# Mutational analysis of a minibinder against a DUF2283 protein

The target was a DUF2283 domain-containing protein from Gloeocapsopsis.

Target sequence: MKFTYDKATDDAYIKFSPKSVVDSIEIEEDIVFDLDENDEVIGVEILSLKNKTPEQLRNIYRYSEYPIKNEDIQELKDIFSCFIPCGV

Starting minibinder sequence: GELDREEVRLYVLLIGAQALRRYPGDPERAAEVGEEAAERLAEQLPNPPNAQRARRYAETYMKNAKEDPEFRERLRGLAPDIRAELARRQ

Computed backbone of the complex, before any changes:
Amino acid sequence: MKFTYDKATDDAYIKFSPKSVVDSIEIEEDIVFDLDENDEVIGVEILSLKNKTPEQLRNIYRYSEYPIKNEDIQELKDIFSCFIPCGV
Amino acid sequence: GELDREEVRLYVLLIGAQALRRYPGDPERAAEVGEEAAERLAEQLPNPPNAQRARRYAETYMKNAKEDPEFRERLRGLAPDIRAELARRQ
Repeated sequence: MKFTYDKATDDAYIKFSPKSVVDSIEIEEDIVFDLDENDEVIGVEILSLKNKTPEQLRNIYRYSEYPIKNEDIQELKDIFSCFIPCGV
Repeated sequence: GELDREEVRLYVLLIGAQALRRYPGDPERAAEVGEEAAERLAEQLPNPPNAQRARRYAETYMKNAKEDPEFRERLRGLAPDIRAELARRQ
């Protein structure tokens, strides 16, 4: 898993896999799942990260149609918790 | 060749920055021009997810540029840095 954040544009990307992106779906305003050929989530893109509510971010873990693997959910929670309060 | 996600993002940001520089007092007109140019980029991308993401980037960045003066000024100022980064990726 690789997390990248662009401070100038407030864009974040979380990459779970080097597999090719075959499809993408917007699950919330400015939150996108990138999917592989098996409809598994291989990346999550968040535009305007600072404007997202905690509920909008929690929907990433709760999106039942394309569920994120449990092992990856814990890393996401750590990233979001550390990123928002981290260094402040 | 095929652009990766970050290259698509950088091209759309550059499109938006250039549109804002062309229409400095008219963010509505800049947004229209930026979205039109991003559509032309998307039409040239052979990977459907990349074409789709180019359109979503343009929609979000141009909406932010219209509604958030601080974002608008940051984006307008990024053009040289974006061009340099794209050149490094050649």

All structures and changes in binding were computational predictions, and none was confirmed by measurement.

1. The binder with isoleucine 82 mutated to valine was predicted to match the starting design. Neither side chain at this helix 4 position made steady contact with the target, so removing a methyl group probably mattered little. The starting sequence remained the working design.

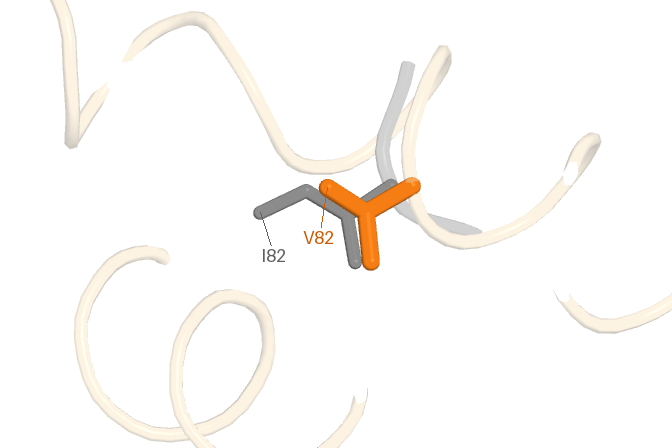
Isoleucine 82 to valine, with the old side chain in gray and the new in orange; target residues, blue in these close-ups, are too distant to appear. Each close-up shows one of several predicted models, with close polar atoms joined by dashes; a bond that most other predictions lack is treated as absent in the text.

2. Upon mutation of phenylalanine 71 to tryptophan, in helix 4, the complex was predicted to form more readily. Phenylalanine had rested against target Thr9. Tryptophan kept that contact and added a hydrogen bond to the Thr9 backbone, plausibly the source of the gain, since its indole NH offers a donor that phenylalanine lacks. Binder Arg9 also came to lie against target Asp11. This variant became the working design.

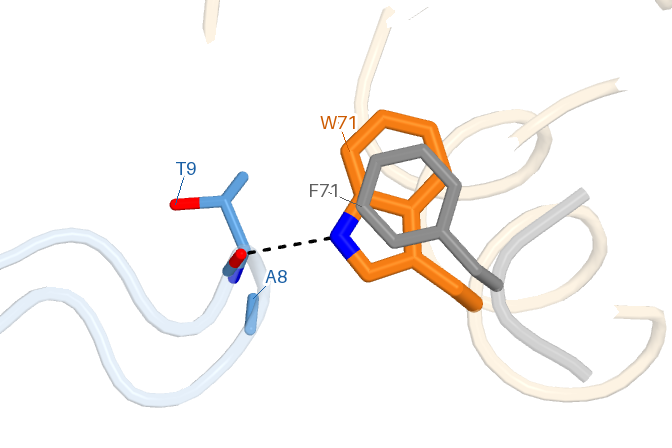
Phenylalanine 71 to tryptophan, beside target Ala8 and Thr9.

3. The binder bearing threonine 60 to valine, in helix 3, underperformed the working design in the prediction. Valine preserved the packing against target Leu47 but lost all contact with target Asp30, including a hydrogen bond. The salt bridge from binder Lys63 to target Glu29 also disappeared. Because the two side chains are similar in shape, the result suggested a need for a polar group here. The mutation was discarded.

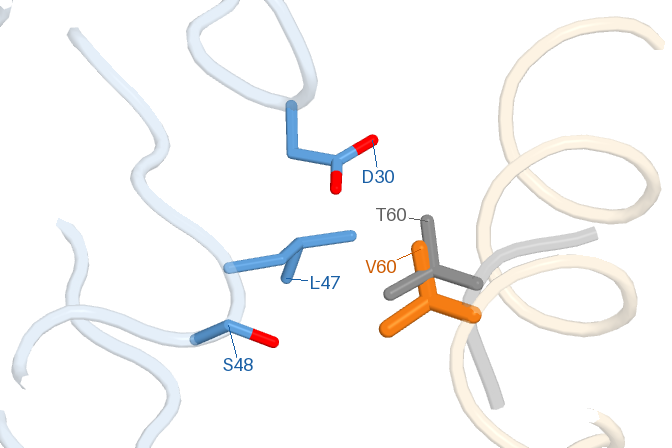
Threonine 60 to valine, with target Asp30, Leu47 and Ser48.

4. The lysine 63 to arginine variant was predicted to engage the target about as strongly as the working design did. From helix 3, lysine had paired with target Glu29, and the broader guanidinium group reached Asp30 as well. The added salt bridge brought no evident benefit, and the working design was unchanged.

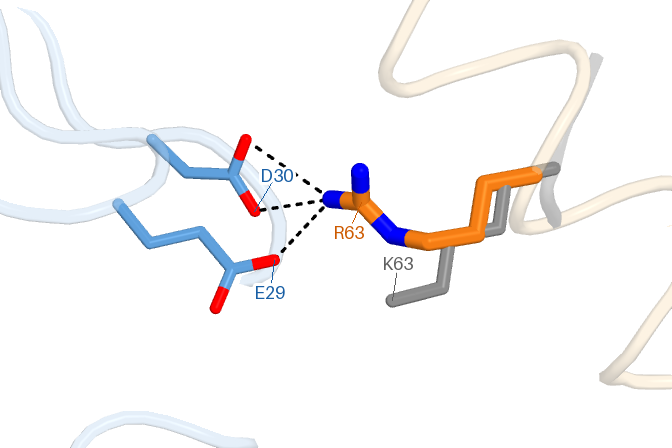
Lysine 63 to arginine, near target Glu29 and Asp30.

5. The binder with proline 49 to valine, lysine 63 to arginine and alanine 79 to proline was predicted to outbind the working design. In helix 3, Val49 lay against target Val22 as proline had, and Arg63 again bridged target Glu29 and Asp30. Position 79, in helix 4, made no steady contact before or after. Binder Gln52 and Arg56 gained hydrogen bonds to target Ser24, and Arg56 settled against target Ile25, although binder Arg53 lost its salt bridge to target Glu45. A closer fit along this target strand may explain the gain, but no single mutation could be credited. All three were carried into the working design.

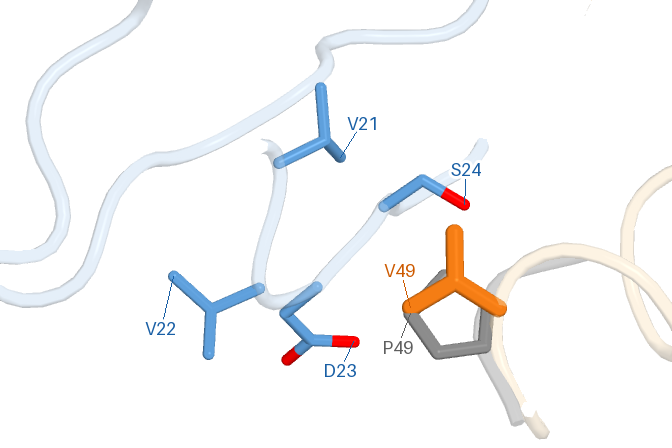
Proline 49 to valine, alongside target Val21, Val22, Asp23 and Ser24.

6. Upon mutation of arginine 56 to tryptophan, tyrosine 57 to histidine and threonine 60 to asparagine, all in helix 3, the complex was predicted to form about as readily. Trp56 gave up arginine's hydrogen bonds to target Ser24 but bonded to Glu26 and covered Ser24, Ile25, Glu26 and Val32. His57 reproduced tyrosine's hydrogen bond to target Glu45 and its packing against Glu45 and Leu47. Asn60 kept the bond to target Asp30 and added one to Ser48. The replacements apparently offered comparable chemistry, and the working design was retained.

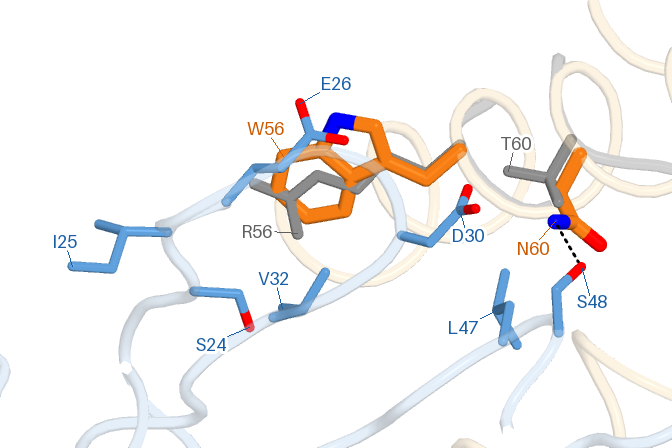
Arginine 56 to tryptophan and threonine 60 to asparagine, with target Ser24, Ile25, Glu26, Asp30, Val32, Leu47 and Ser48.

7. The binder bearing leucine 13 to phenylalanine, tyrosine 61 to methionine and arginine 74 to lysine was predicted to underperform the working design. Phe13, in helix 1, still touched target Thr9. Met61, in helix 3, lost tyrosine's packing and hydrogen bond with target Asp11. Lys74, in helix 4, bonded to the backbone of target Lys7 instead of Ala8, and binder Trp71 lost its backbone bond. Removing the tyrosine hydroxyl was a plausible cause, though it was not tested alone. The set was rejected.

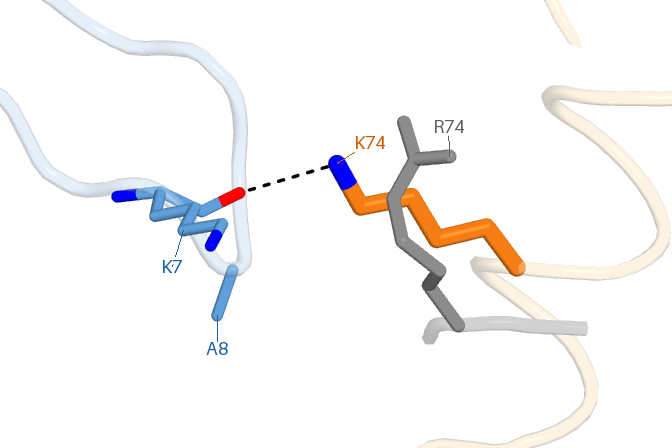
Arginine 74 to lysine, beside target Lys7 and Ala8.

8. The variant combining arginine 9 to lysine, leucine 10 to alanine and asparagine 64 to lysine engaged the target less strongly in the model than the working design did. In helix 1, Lys9 paired with target Asp11 and Glu45 but abandoned arginine's contacts with Asp6 and Thr9, while position 10 remained without steady contact. Lys64, in helix 3, preserved the hydrogen bond to target Ser48. Binder Trp71, Arg74 and Leu78 all lost contacts with target Ala8 or Thr9, suggesting a looser hold on that loop. The mutations were dropped.

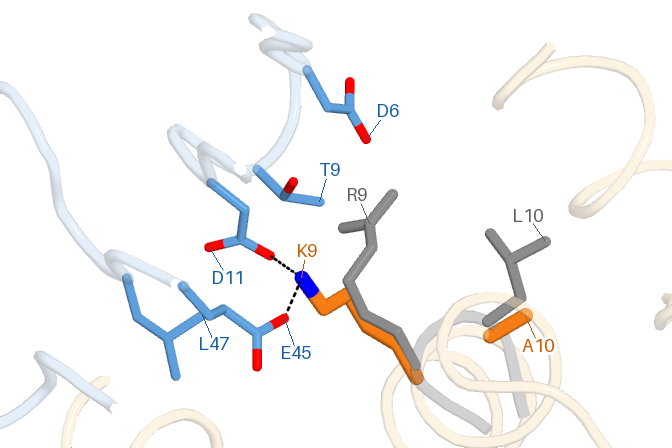
Arginine 9 to lysine and leucine 10 to alanine, with target Asp6, Thr9, Asp11, Glu45 and Leu47.

9. The binder with arginine 74 to phenylalanine was predicted to fall short of the working design. The ring lay against target Ala8 and Thr9 but could not replace arginine's hydrogen bond to the Ala8 backbone. Binder Trp71 and Asn64 also lost hydrogen bonds, and binder Glu6 came close to the like-charged target Asp6. Added nonpolar contact apparently did not compensate, and arginine was kept.

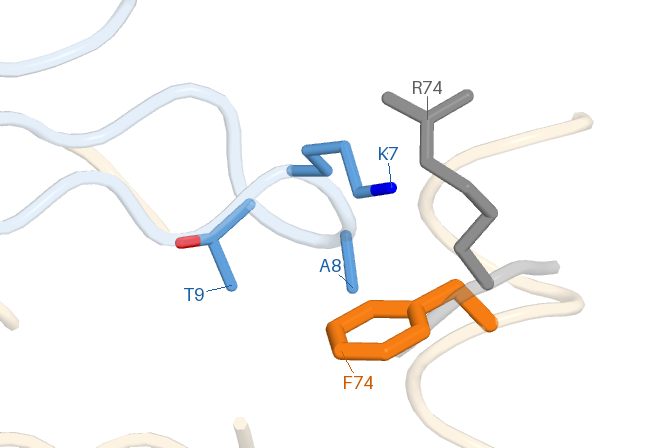
Arginine 74 to phenylalanine, near target Lys7, Ala8 and Thr9.

10. Upon mutation of arginine 5 to aspartate, arginine 56 to tryptophan and arginine 74 to isoleucine, the complex was predicted to form far less readily. The variant could not be placed reliably on the target, so its contacts were unknown. Arg5, in helix 1, had touched target Tyr13 and paired with Glu45, which an aspartate would be expected to repel. Tryptophan 56 had been tolerated in variant 6, making the other two mutations the likelier causes. None was adopted.

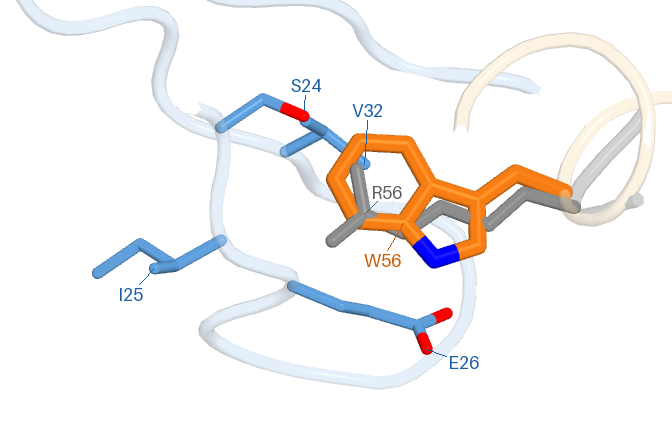
Arginine 56 to tryptophan, with the variant laid onto the earlier design's pose near target Ser24, Ile25, Glu26 and Val32.

11. The binder bearing arginine 9 to glutamine, leucine 13 to glutamine and arginine 56 to threonine was predicted to underperform the working design. Gln9 kept only a hydrogen bond to target Asp11 in place of the salt bridges, although Gln13 added bonds to target Asp6 and Thr9. The short Thr56 lost contact with target Ser24, Ile25 and Val32 and merely grazed Leu47. Losses of charge and reach probably outweighed the new bonds, and the working design stood.

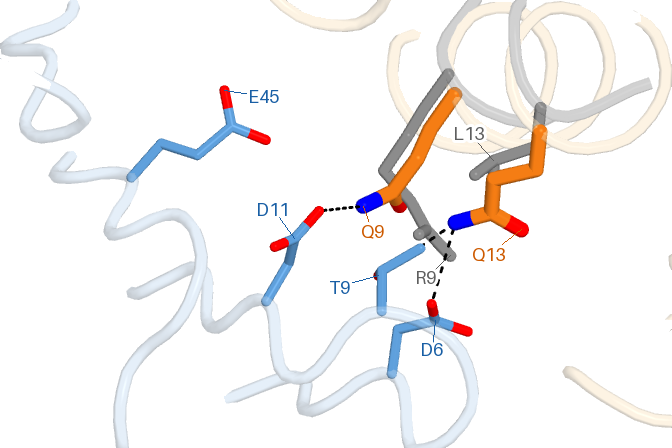
Arginine 9 to glutamine and leucine 13 to glutamine, with target Asp6, Thr9, Asp11 and Glu45.

12. The arginine 9 to lysine variant was predicted to engage the target less strongly than the working design did. Lysine retained the salt bridges to target Asp6 and Asp11 and the hydrogen bond to Thr9, but its packing moved from Asp6 to Thr9. Binder Trp71 lost its backbone bond, and binder Arg56 and Thr60 lost some packing. Charge alone therefore seemed insufficient, perhaps because the flat guanidinium group fits this site better. Arginine was retained.

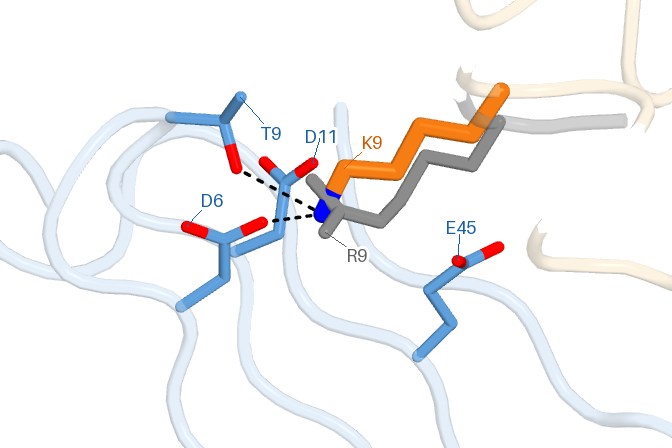
Arginine 9 to lysine, among target Asp6, Thr9, Asp11 and Glu45.

13. The binder with arginine 74 to tyrosine had weaker predicted binding than the working design. Like phenylalanine, tyrosine lay against target Ala8 and Thr9 without bonding to the backbone, and binder Asn64 again lost its bond to target Ser48. The result supported a role for arginine's bond to Ala8, and the mutation was discarded.

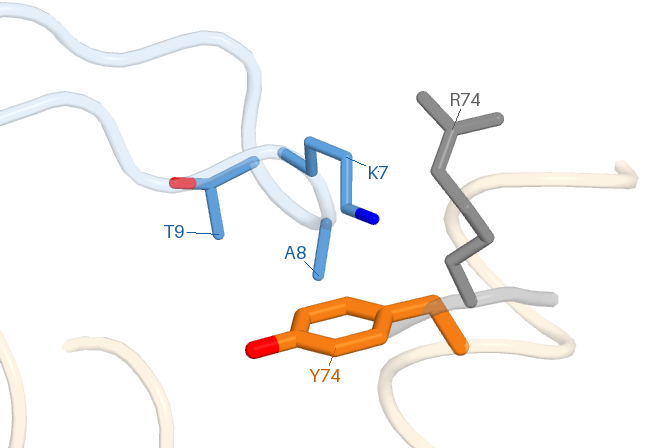
Arginine 74 to tyrosine, beside target Lys7, Ala8 and Thr9.

14. Upon mutation of arginine 53 to glutamine, in helix 3, the complex was predicted to form less readily. Arginine had made a salt bridge with target Asp34, whereas the shorter, neutral glutamine found no steady partner. Binder Gln52 and Arg56 also lost bonds to the side chain of target Ser24. The ion pair probably helped to anchor this part of the helix, and arginine stayed.

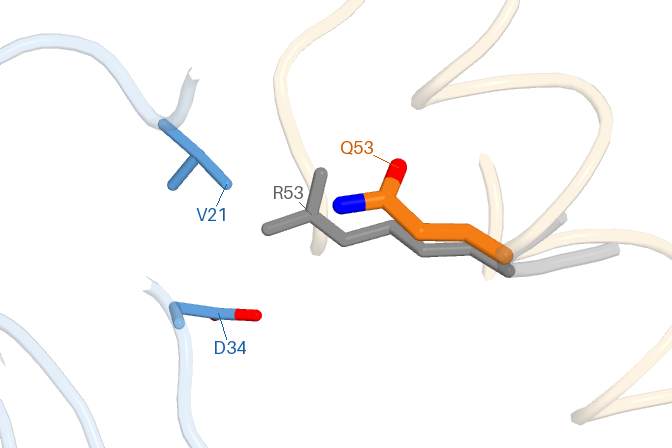
Arginine 53 to glutamine, with target Val21 and Asp34.

15. The binder bearing arginine 5 to alanine, arginine 56 to tyrosine and tyrosine 57 to leucine fell far below the working design in predicted binding. Ala5 still touched target Tyr13 and Leu57 still touched target Leu47, but both lost their polar links to target Glu45. Tyr56 left target Ser24 and Ile25 for Asp30 and Leu47, and the binder shifted on the target. Binder Arg53 picked up Glu45, apparently without making good the loss. The individual contributions could not be separated, and the set was rejected.

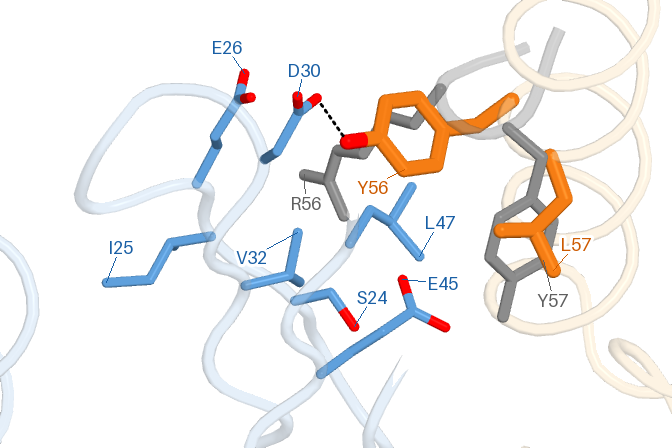
Arginine 56 to tyrosine and tyrosine 57 to leucine, with target Ser24, Ile25, Asp30, Val32, Glu45 and Leu47.

16. The variant combining arginine 56 to leucine, tyrosine 57 to histidine and arginine 63 to glutamate was predicted to engage the target less strongly than the working design did. His57 again preserved tyrosine's contacts. Leu56 lost the bonds to target Ser24 and only brushed Glu26 and Val32, while Glu63 forfeited the salt bridges to target Glu29 and Asp30, whose charge it now shared. Either loss could account for the decline, and the mutations were not kept.

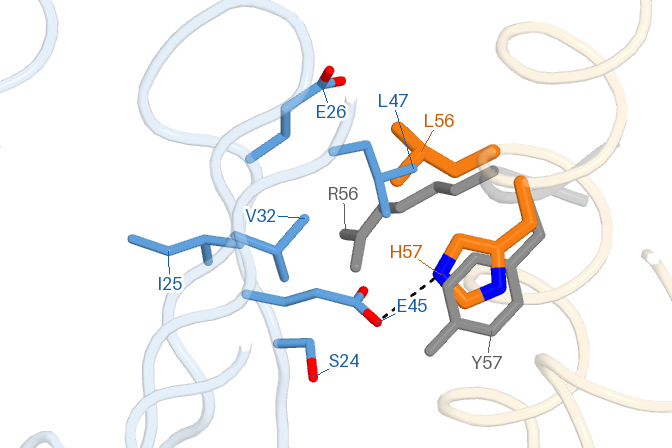
Arginine 56 to leucine and tyrosine 57 to histidine, near target Ser24, Ile25, Glu26, Val32, Glu45 and Leu47.

17. The binder with tyrosine 57 to arginine was predicted to bind far more weakly than the working design. Arg57 formed a salt bridge with target Glu45 and still touched Leu47, but the ring's packing against Glu45 was gone. Binder Arg53 also paired with Glu45, while binder Arg5 lost it. Crowded positive charges and the missing ring may both have contributed, although the contacts did not fully explain so large a drop. Tyrosine was retained.

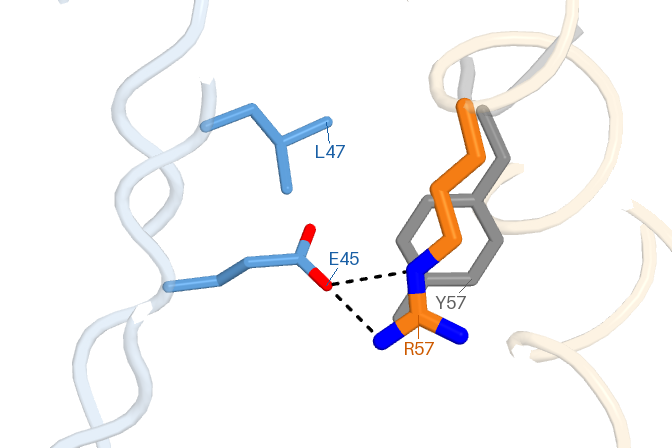
Tyrosine 57 to arginine, beside target Glu45 and Leu47.

18. Upon mutation of arginine 9 to alanine, arginine 63 to leucine and leucine 78 to tyrosine, the complex was predicted to form far less readily. Ala9 and Leu63 made no steady contact, giving up salt bridges to target Asp6 and Asp11 and to target Glu29 and Asp30, respectively. Tyr78, in helix 4, only skimmed target Ala8, against which leucine had rested. Releasing both acidic patches at once probably drove the decline, and the variant was discarded.

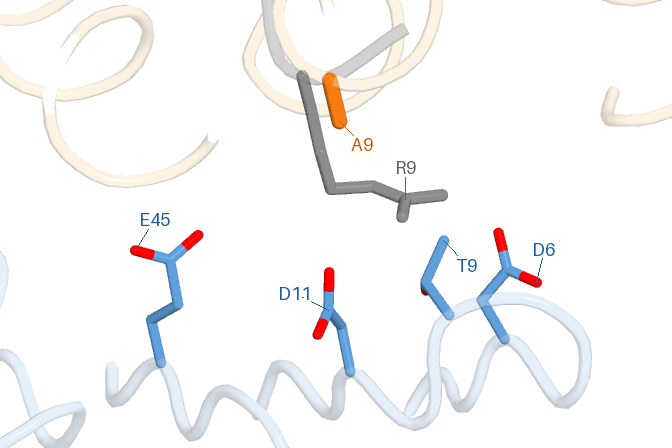
Arginine 9 to alanine, with target Asp6, Thr9, Asp11 and Glu45.

The best design overall was variant 5, which had a confidently modelled interface and stronger predicted binding than the start. It carried proline 49 to valine, lysine 63 to arginine, phenylalanine 71 to tryptophan and alanine 79 to proline.

Final sequence: GELDREEVRLYVLLIGAQALRRYPGDPERAAEVGEEAAERLAEQLPNPVNAQRARRYAETYMRNAKEDPEWRERLRGLPPDIRAELARRQ

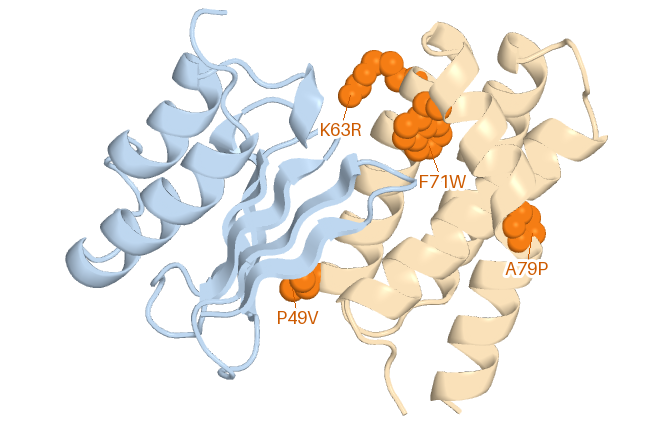
The final complex, with the target in pale blue, the binder in pale orange and the side chains that differ from the start as orange spheres.

The predictions favored a binder that met this acidic target with well-placed positive charges. Single mutations supported arginine at binder position 9, facing target Asp6 and Asp11, and at 53, facing target Asp34. Combined mutations suggested that Arg5 should face target Glu45 and that position 63 should stay basic opposite target Glu29 and Asp30. At the target's Ala8–Thr9 loop, the preferred partners were Trp71 and Arg74, both bonded to the backbone, with Leu13 and Leu78 resting alongside.

Along helix 3, the predictions favored side chains that combined packing with hydrogen bonding: a large donor at 56 (arginine, or possibly tryptophan), a polar ring at 57 (tyrosine, or possibly histidine), a small polar residue at 60 and probably tyrosine at 61. They argued against lysine at 9, arginine at 57, valine at 60 and phenylalanine or tyrosine at 74, and, less directly, against short side chains at 56 and acidic ones opposite the target's carboxylates.